Q: What surface does this antibody Fv cover on its target, a DUF4936 family protein from Oxalobacteraceae?

Target: MDLYIYYRVGTAQAISLFGKIKGVQAMLQARLGIAGALKRRPGEQDGLQTWMEIYPDIPPAQADAFSRTLAQALADCGAADLISGERHVEQFEDVAPCA

Starting Fv: VH: EVQLQQSGAELVKPGASVKLSCKASGYKKYSLRGHWVKQRPGRGLEWIGRIYEDYGDIKYNEKFKSKATLTVDKPSSTAYMQLSSLTSEDSAVYYCARKGLRDVPFHFYWGQGTTLTVSS VL: QAVVTQESALTTSPGETVTLTCRSSTGALTDGDLVNWVQEKPDHLFTGLIGGDNDIMPGVPARFSGSLIGNKAALTITGAQTEDEAIYFCALILGSKLVFGGGTKLTVL

Predicted starting complex, target first:
């Protein structure tokens, strides 16, 4: 199970948000063994950037618990307060019509 | 526009519990991300805690962890704070504050406050 | 624990420019610290003035502005009016917590 999370962030808040996201990702990797990535759309529009967090290979039985743990850590460190607008969370799995 | 309507004034006896409400109208986005604040004369503003329903997370000021319980009713867009084991120290004006709309995402709208009086 | 410090009181006159300041014990303030400014008028009437991005809330008079100056956040009232007599709080969002200054009582004479 792969988790994709995207949102907008103002350029003025980007440095602070980056540090908070990377800190949470490092903590989750150390504790749960799930590596995260952080990417952005090239450029910006009207002072806003689009960022995406990517968490691949989450065990299906742990996907809901991981998603909740991630969201709680991001709220607790203040990352939730730095984004502009909604945080969009989407779950994907491999397209495998034949295993 | 966002309007935050808090419940009316309360007069309660020591040892009782009270549940204060804060209803948002005018929008649903971010209406469930709320902070609660206590104001007493000469004591400034004290942050009680916040509930970010969209993140499934509640955080309390340590001073209020055993005093306050924050909940949200999503369908009614109403936040609640229950205060337990009331004493005279709990007599105050209590405010809710919630995040604004997308065009002002870093701003807070304030309720009108609820006066709580704990008296024998 | 973070401490947010404001002037306890300031006096100005109608038409004058006045600046209120807000400083965090945790160090220099940046746009990522989400400093908000809130006005309290009599009977516990709270009105947000400036959001965490230093932008003015819609409907707030244009004489109010927010900025970061050195290690402080500033609320500037350009051409103060008698109706601006109020208590002004700064509020910081630090690690999802809301931390208030002690408030500045502004008198306009």
């Amino acid at each position: 199970m792969d988790l994709y999370i995207y949102y907008r962030v103002g350029t003025a808040q980007a440095i602070s948000l980056f540090g908070k996201i990377k800190g949470v990702q490092a903590m989750l990797q150390a504790r749960l063994g799930i590596a995260g990535a952080l990417k952005r759309r090239p450029g910006e529009q009207d002072g806003l950037q689009t960022w995406m967090e990517i968490y691949p290979d989450i065990p299906p039985a742990q996907a809901d618990a991981f998603s909740r743990t991630l969201a709680q850590a991001l709220a607790d460190c203040g990352a939730a307060d730095l984004i502009s607008g909604e945080r969009h969370v989407e779950q994907f799995e491999d397209v495998a019509p034949c295993a | 526009e966002v309007q935050l309507q808090q419940s009316g004034a309360e007069l309660v006896k020591p040892g009782a519990s009270v549940k204060l409400s804060c209803k948002a109208s005018g929008y649903k986005k971010y209406s469930l991300r709320g902070h609660w604040v206590k104001q007493r004369p000469g004591r400034g503003l004290e942050w009680i805690g916040r509930i970010y329903e969209d993140y499934g997370d509640i955080k309390y000021n340590e001073k209020f962890k055993s005093k306050a319980t924050l909940t949200v009713d999503k369908p009614s867009s109403t936040a609640y704070m229950q205060l337990s084991s009331l004493t005279s120290e709990d007599s105050a004006v209590y405010y809710c504050a919630r995040k604004g709309l997308r065009d002002v995402p870093f701003h807070f709208y304030w309720g009108q406050g609820t006066t709580l009086t704990v008296s024998s | 624990q973070a401490v947010v410090t404001q002037e306890s009181a300031l006096t100005t006159s109608p038409g004058e420019t006045v600046t209120l300041t807000c400083r965090s014990s945790t160090g220099a303030l940046t746009d990522g610290d989400l400093v908000n400014w809130v006005q309290e008028k009599p009977d516990h009437l709270f009105t947000g003035l400036i959001g965490g991005d230093n932008d003015i809330m819609p409907g707030v008079p244009a004489r109010f502005s927010g900025s970061l100056i050195g290690n402080k956040a500033a609320l500037t009232i350009t051409g103060a009016q008698t109706e601006d007599e109020a208590i002004y709080f700064c509020a910081l969002i630090l690690g999802s917590k809301l931390v208030f200054g002690g408030g500045t009582k502004l008198t306009v004479l």

A: A largely helical patch around A71 to L82, including the acidic D76 and D81, and the adjoining loop out to R87. Target residues have no prefix, while H: and L: mark the binder's heavy and light chains, each numbered sequentially. All structures here, and all verdicts on binding, come from computation rather than measurement.

Q: What do H:Y55F and H:R102K together do to affinity?

A: They are predicted to reduce it greatly. H:Y55, in CDR-H2, rests against A71, A80 and R87, while H:R102, in CDR-H3, has no stable contact. The variant has no reliable pose, so neither the missing hydroxyl nor the lysine can be singled out.

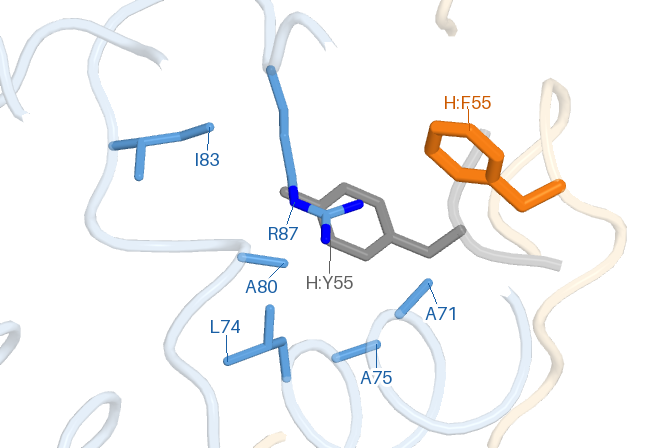
H:Y55F overlaid on the earlier pose near A71, A80 and R87, with the old side chain gray, the new one orange and target residues blue. Here and below, any dashes link polar atoms that lie close in one sampled model; the discussion ignores those that don't recur across predictions.

Q: Is the variant with L:T30S, L:G32I and L:D53K a stronger binder than the starting design?

A: No, it is predicted to be far weaker, and it cannot be placed with confidence. Of the original residues, only L:G32 in CDR-L1 reaches the target, grazing S16 and L82. A branched isoleucine might crowd that spot, but the substitutions are not separated.

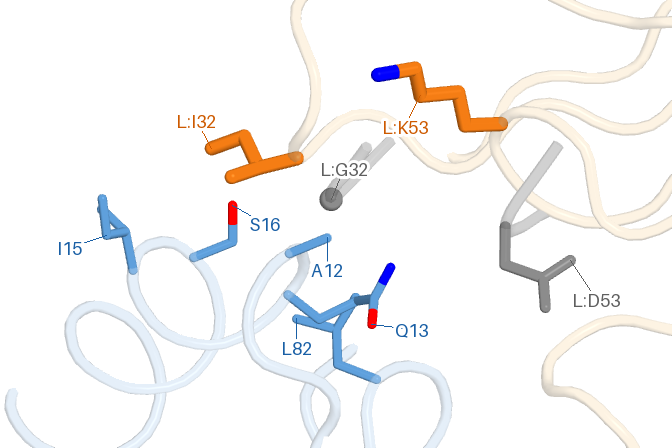
L:G32I and L:D53K overlaid on the earlier pose, with Q13, S16 and L82.

Q: True or false: H:D57F makes the binder weaker.

A: True, much weaker in the prediction. H:D57 in CDR-H2 lies against A75, close to the like-charged D76. Phenylalanine removes that repulsion, yet no dependable pose emerges, perhaps because the ring is too bulky.

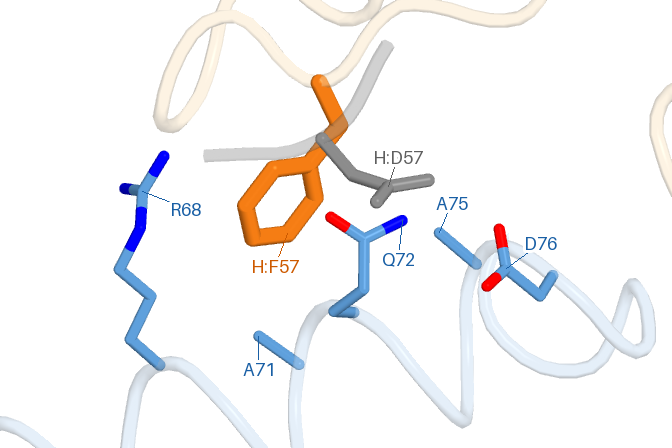
H:D57F with Q72, A75 and D76.

Q: True or false: H:K59S would boost affinity.

A: False; predicted affinity goes down. H:K59 in CDR-H2 forms a salt bridge with D76. Serine is short and neutral, and the pose becomes uncertain, suggesting that the charge pair helps anchor the binder.

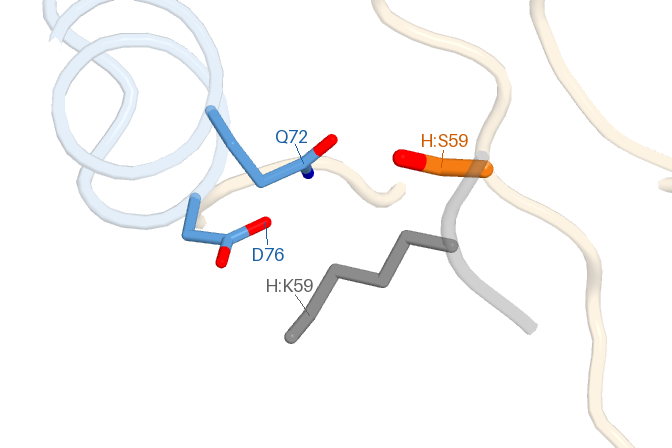
H:K59S with Q72 and D76.

Q: How would H:Y55F, H:P105S and L:D53T change the interaction?

A: They are expected to weaken it sharply, leaving no trustworthy pose. The H:Y55 hydroxyl goes again, along with the rigid CDR-H3 proline that brushes S84. L:D53, in CDR-L2, has no lasting contact. The cost cannot be divided among them.

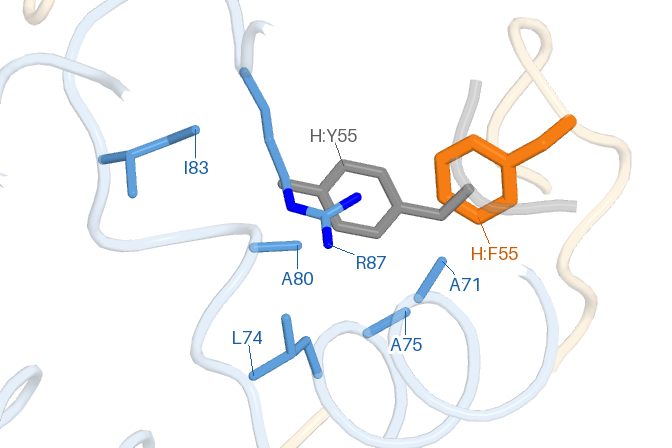
H:Y55F overlaid on the earlier pose, with A71, A80 and R87.

Q: Is the L:I93L variant a poorer binder than the starting design?

A: No, it is predicted to be better, and it becomes the current lead. Both side chains at this CDR-L3 position sit against D81, so the contacts do not explain the gain. Leucine branches farther from the backbone and may simply fit more comfortably.

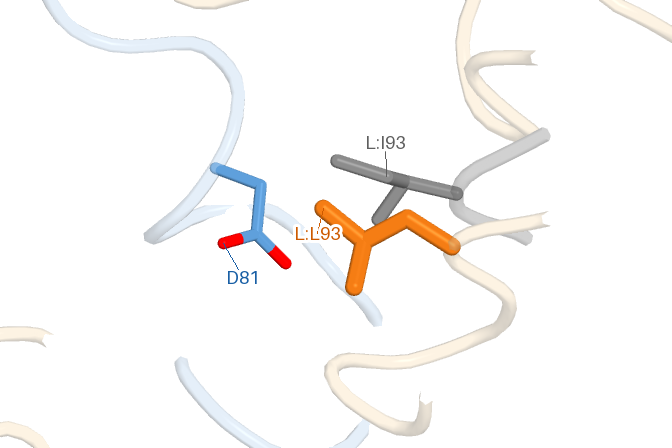
L:I93L with D81.

Q: What do H:V104Y and L:G32E do to affinity?

A: They raise predicted affinity, and both enter the current lead. Where L:G32 only skims S16, K20 and L82, glutamate settles against S16 and forms a salt bridge with K20. H:R102 also gains a salt bridge with E86. Neither residue at H:104, in CDR-H3, holds a steady contact. The new charge pairs plausibly help, though neither substitution is isolated.

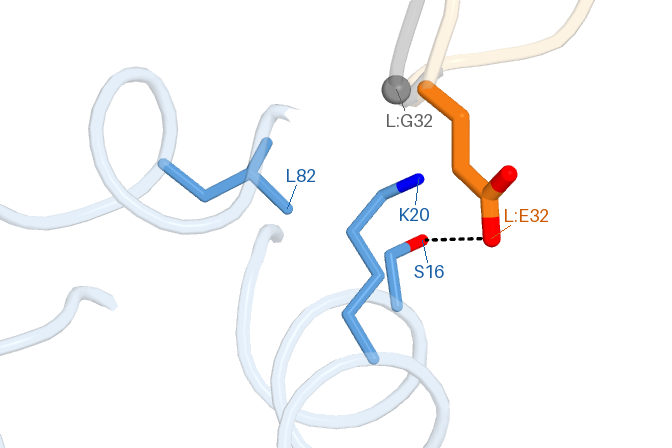
L:G32E with S16, K20 and L82.

Q: Added to the current lead, does H:D57F give a stronger binder?

A: No, a far weaker one by prediction. The aspartate lies against Q72 and A75, whereas the ring contacts R68, A71 and Q72. Meanwhile H:Y55 loses L74, A75 and A80, so the phenylalanine appears to dislodge its neighbour.

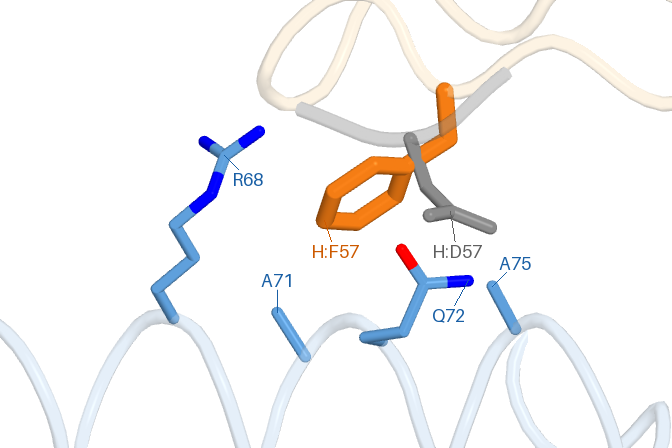
H:D57F with R68, A71, Q72 and A75.

Q: True or false: H:P105G weakens binding.

A: True, predicted binding falls steeply. H:P105 now rests on S84, and with glycine no convincing pose is found. Proline probably both supplies contact surface and holds CDR-H3 in shape, which flexible glycine cannot do.

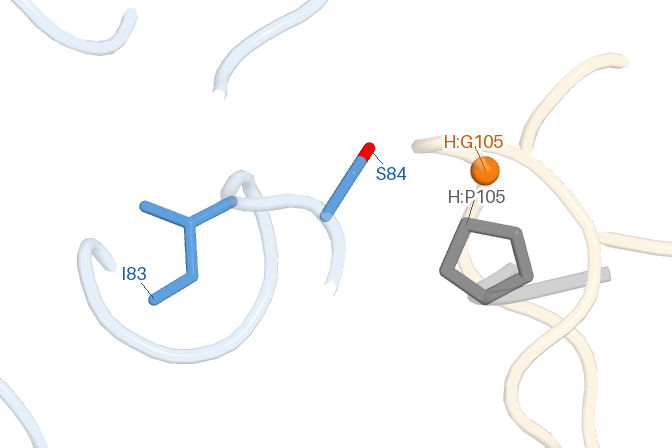
H:P105G overlaid on the earlier pose, with I83 and S84.

Q: True or false: H:Y55D would increase affinity.

A: False; computed affinity drops a long way, and the pose is unresolved. H:Y55 covers A71, L74, A75, A80 and R87. Aspartate could in principle pair with R87, but a small charged group likely suits this mostly nonpolar patch poorly.

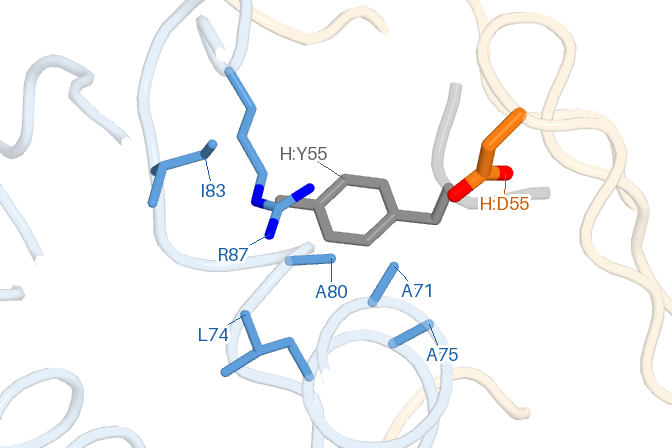
H:Y55D overlaid on the earlier pose, with A71, L74, A75, A80 and R87.

Q: How would H:K99Y change the interaction?

A: It is predicted to weaken it severely, with no reliable placement. H:K99 in CDR-H3 only brushes D81, so direct contact explains little. Its positive charge near that acid may matter, or the ring may not fit.

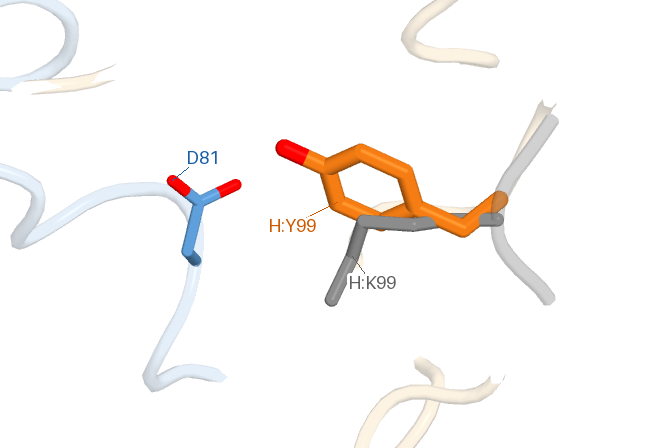
H:K99Y overlaid on the earlier pose, with D81.

Q: Is the variant with H:S31N, H:F106Y and L:G95D a poorer binder than the current lead?

A: No, it is predicted to be about equivalent, so the current lead stays. In CDR-H3, H:Y106 keeps the phenylalanine's packing on Q13 and L82 and adds hydrogen bonds to the G10 and L82 backbone. In CDR-L3, L:G95 skims A75 through G78, while aspartate contacts C77 and pairs with K20. However, L:E32 loses its own bridge to K20, so one acid seems merely to replace another. H:G56 gains a backbone hydrogen bond to Q72, and H:31 in CDR-H1 makes no steady contact either way.

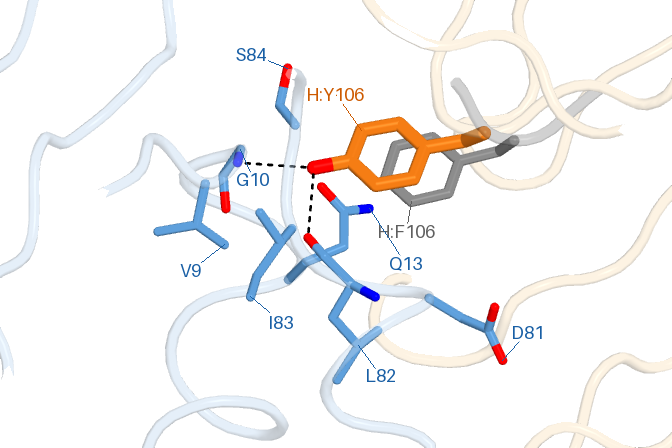
H:F106Y with G10, Q13 and L82.

Q: What do H:F106Y, L:E32G and L:G95D do to affinity?

A: They are predicted to raise it, and this variant becomes the current lead. H:Y106 and L:D95 make the same new contacts as before, while L:32, a glycine again, gives up K20 and just grazes S16 and L82. K20 may be better served by one acid than by two competing ones. H:S31N is also absent, though, so the reversion cannot take sole credit.

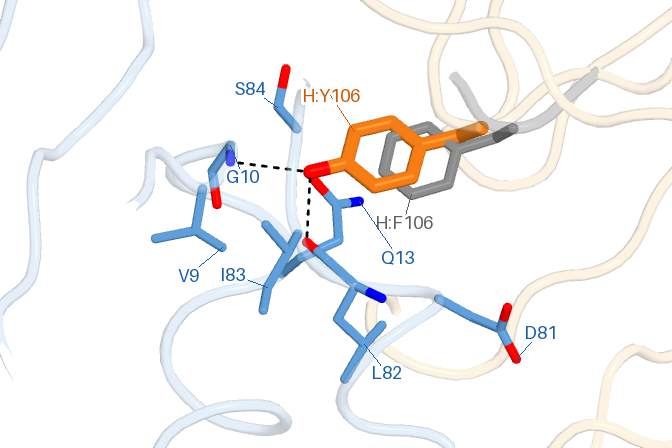
H:F106Y beside G10, Q13 and L82.

Q: Is the variant with H:D57F and H:L101K stronger than the current lead?

A: No, it is modelled as far weaker. In CDR-H3, H:K101 keeps the leucine's backbone hydrogen bond with G85 and adds a salt bridge with E86. But H:F57 again contacts R68, A71 and Q72 while losing A75. H:Y55 also loses A75, and H:Y52 in CDR-H2 shifts from A80 and D81 onto A75. Given its earlier results alone, the phenylalanine is the likelier cause.

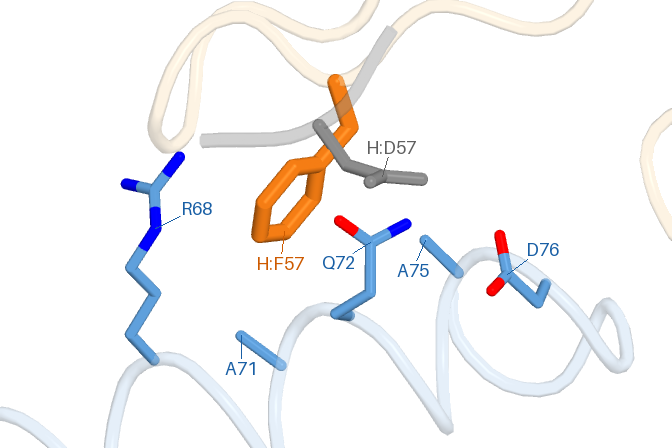
H:D57F with R68, A71, Q72 and A75.

Q: True or false: H:Y52I with L:L93K makes a weaker binder.

A: True, far weaker as computed, with no credible pose. H:Y52 packs against A80 and D81 and hydrogen-bonds to D81, which isoleucine cannot do. L:L93 also contacts D81, and a lysine there, though opposite in charge to that acid, does not rescue the variant. Either substitution could be responsible.

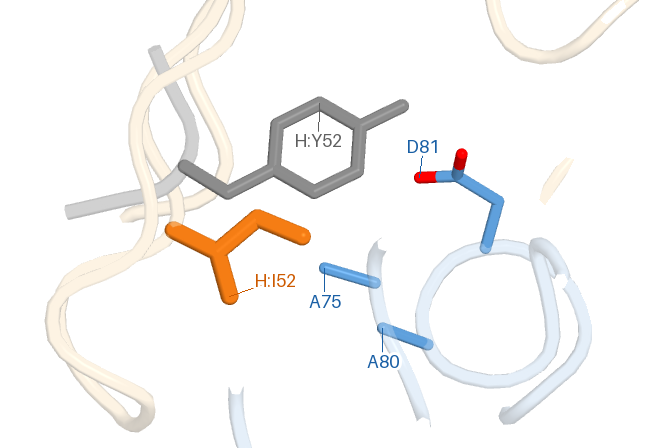
H:Y52I with A75, A80 and D81.

Q: True or false: H:Y52F with H:L101I would boost affinity.

A: False; predicted affinity falls greatly. H:F52 keeps A80 but loses D81, hydrogen bond included, whereas H:I101 holds G85 just as leucine does. The salt bridges from H:R50 to D76 and H:R102 to E86 also go, although H:K99 gains a hydrogen bond to the D81 backbone. The missing hydroxyl is the natural suspect, but it is not isolated.

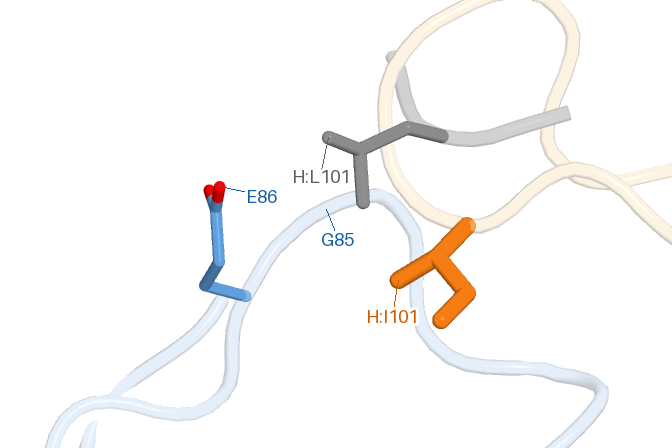
H:L101I with G85 and E86.

Q: How would H:Y55F and L:L93I change the interaction?

A: They are expected to weaken it greatly. L:I93 still contacts D81 but undoes an earlier gain. H:F55 keeps most of the tyrosine's partners, trading A75 for I83. H:R50 moves its salt bridge from D76 to D81 and bonds to the A75 backbone, and H:R33 gains a bond to the I83 backbone. H:D57 loses Q72, and L:D95 loses K20. The interface seems to rearrange unfavorably, with blame uncertain.

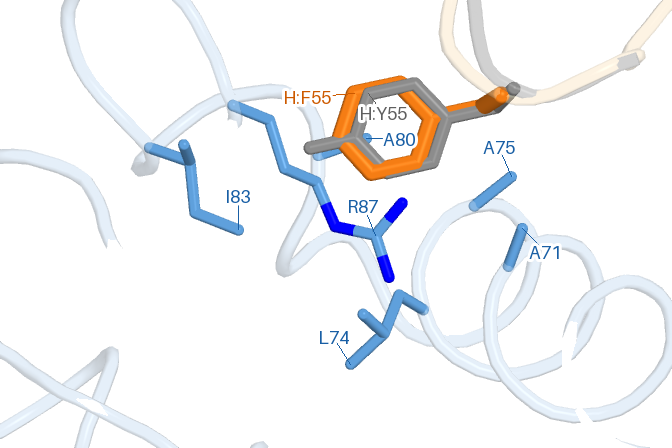
H:Y55F with A71, L74, A75, A80, I83 and R87.

Q: Which design is best overall?

A: The current lead, which differs from the start by H:V104Y, H:F106Y, L:I93L and L:G95D. It is predicted to bind far better, with a confidently modelled interface.

Final Fv: VH: EVQLQQSGAELVKPGASVKLSCKASGYKKYSLRGHWVKQRPGRGLEWIGRIYEDYGDIKYNEKFKSKATLTVDKPSSTAYMQLSSLTSEDSAVYYCARKGLRDYPYHFYWGQGTTLTVSS VL: QAVVTQESALTTSPGETVTLTCRSSTGALTDGDLVNWVQEKPDHLFTGLIGGDNDIMPGVPARFSGSLIGNKAALTITGAQTEDEAIYFCALLLDSKLVFGGGTKLTVL

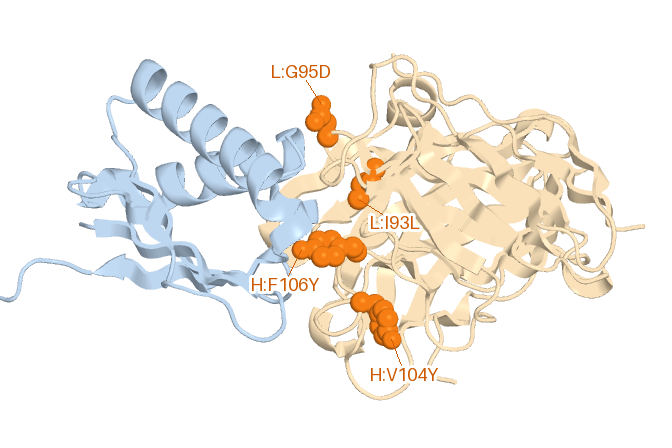
The final complex, with the target pale blue, the binder pale orange and side chains that differ from the start as orange spheres.

Q: What does this target want from a binder?

A: The predictions favor tyrosine at H:55 over the nonpolar patch from A71 to A80, and tyrosine at H:52 to hydrogen-bond with D81, flanked by H:K99 and leucine at L:93. They favor positive partners for the target's acids, with H:K59 and H:R50 at D76 and H:R102 at E86, and apparently a single acid, L:D95, for K20. Exposed target backbone is met by H:R33, H:L101, H:Y106 and L:S96, while proline at H:105 rests on S84.

They disfavor phenylalanine at H:57 despite the aspartate's nearby like charge, aspartate at H:55, serine at H:59, tyrosine at H:99 and glycine at H:105. Removing the hydroxyl at H:52 or H:55 also looks costly, though that evidence comes only from combined substitutions.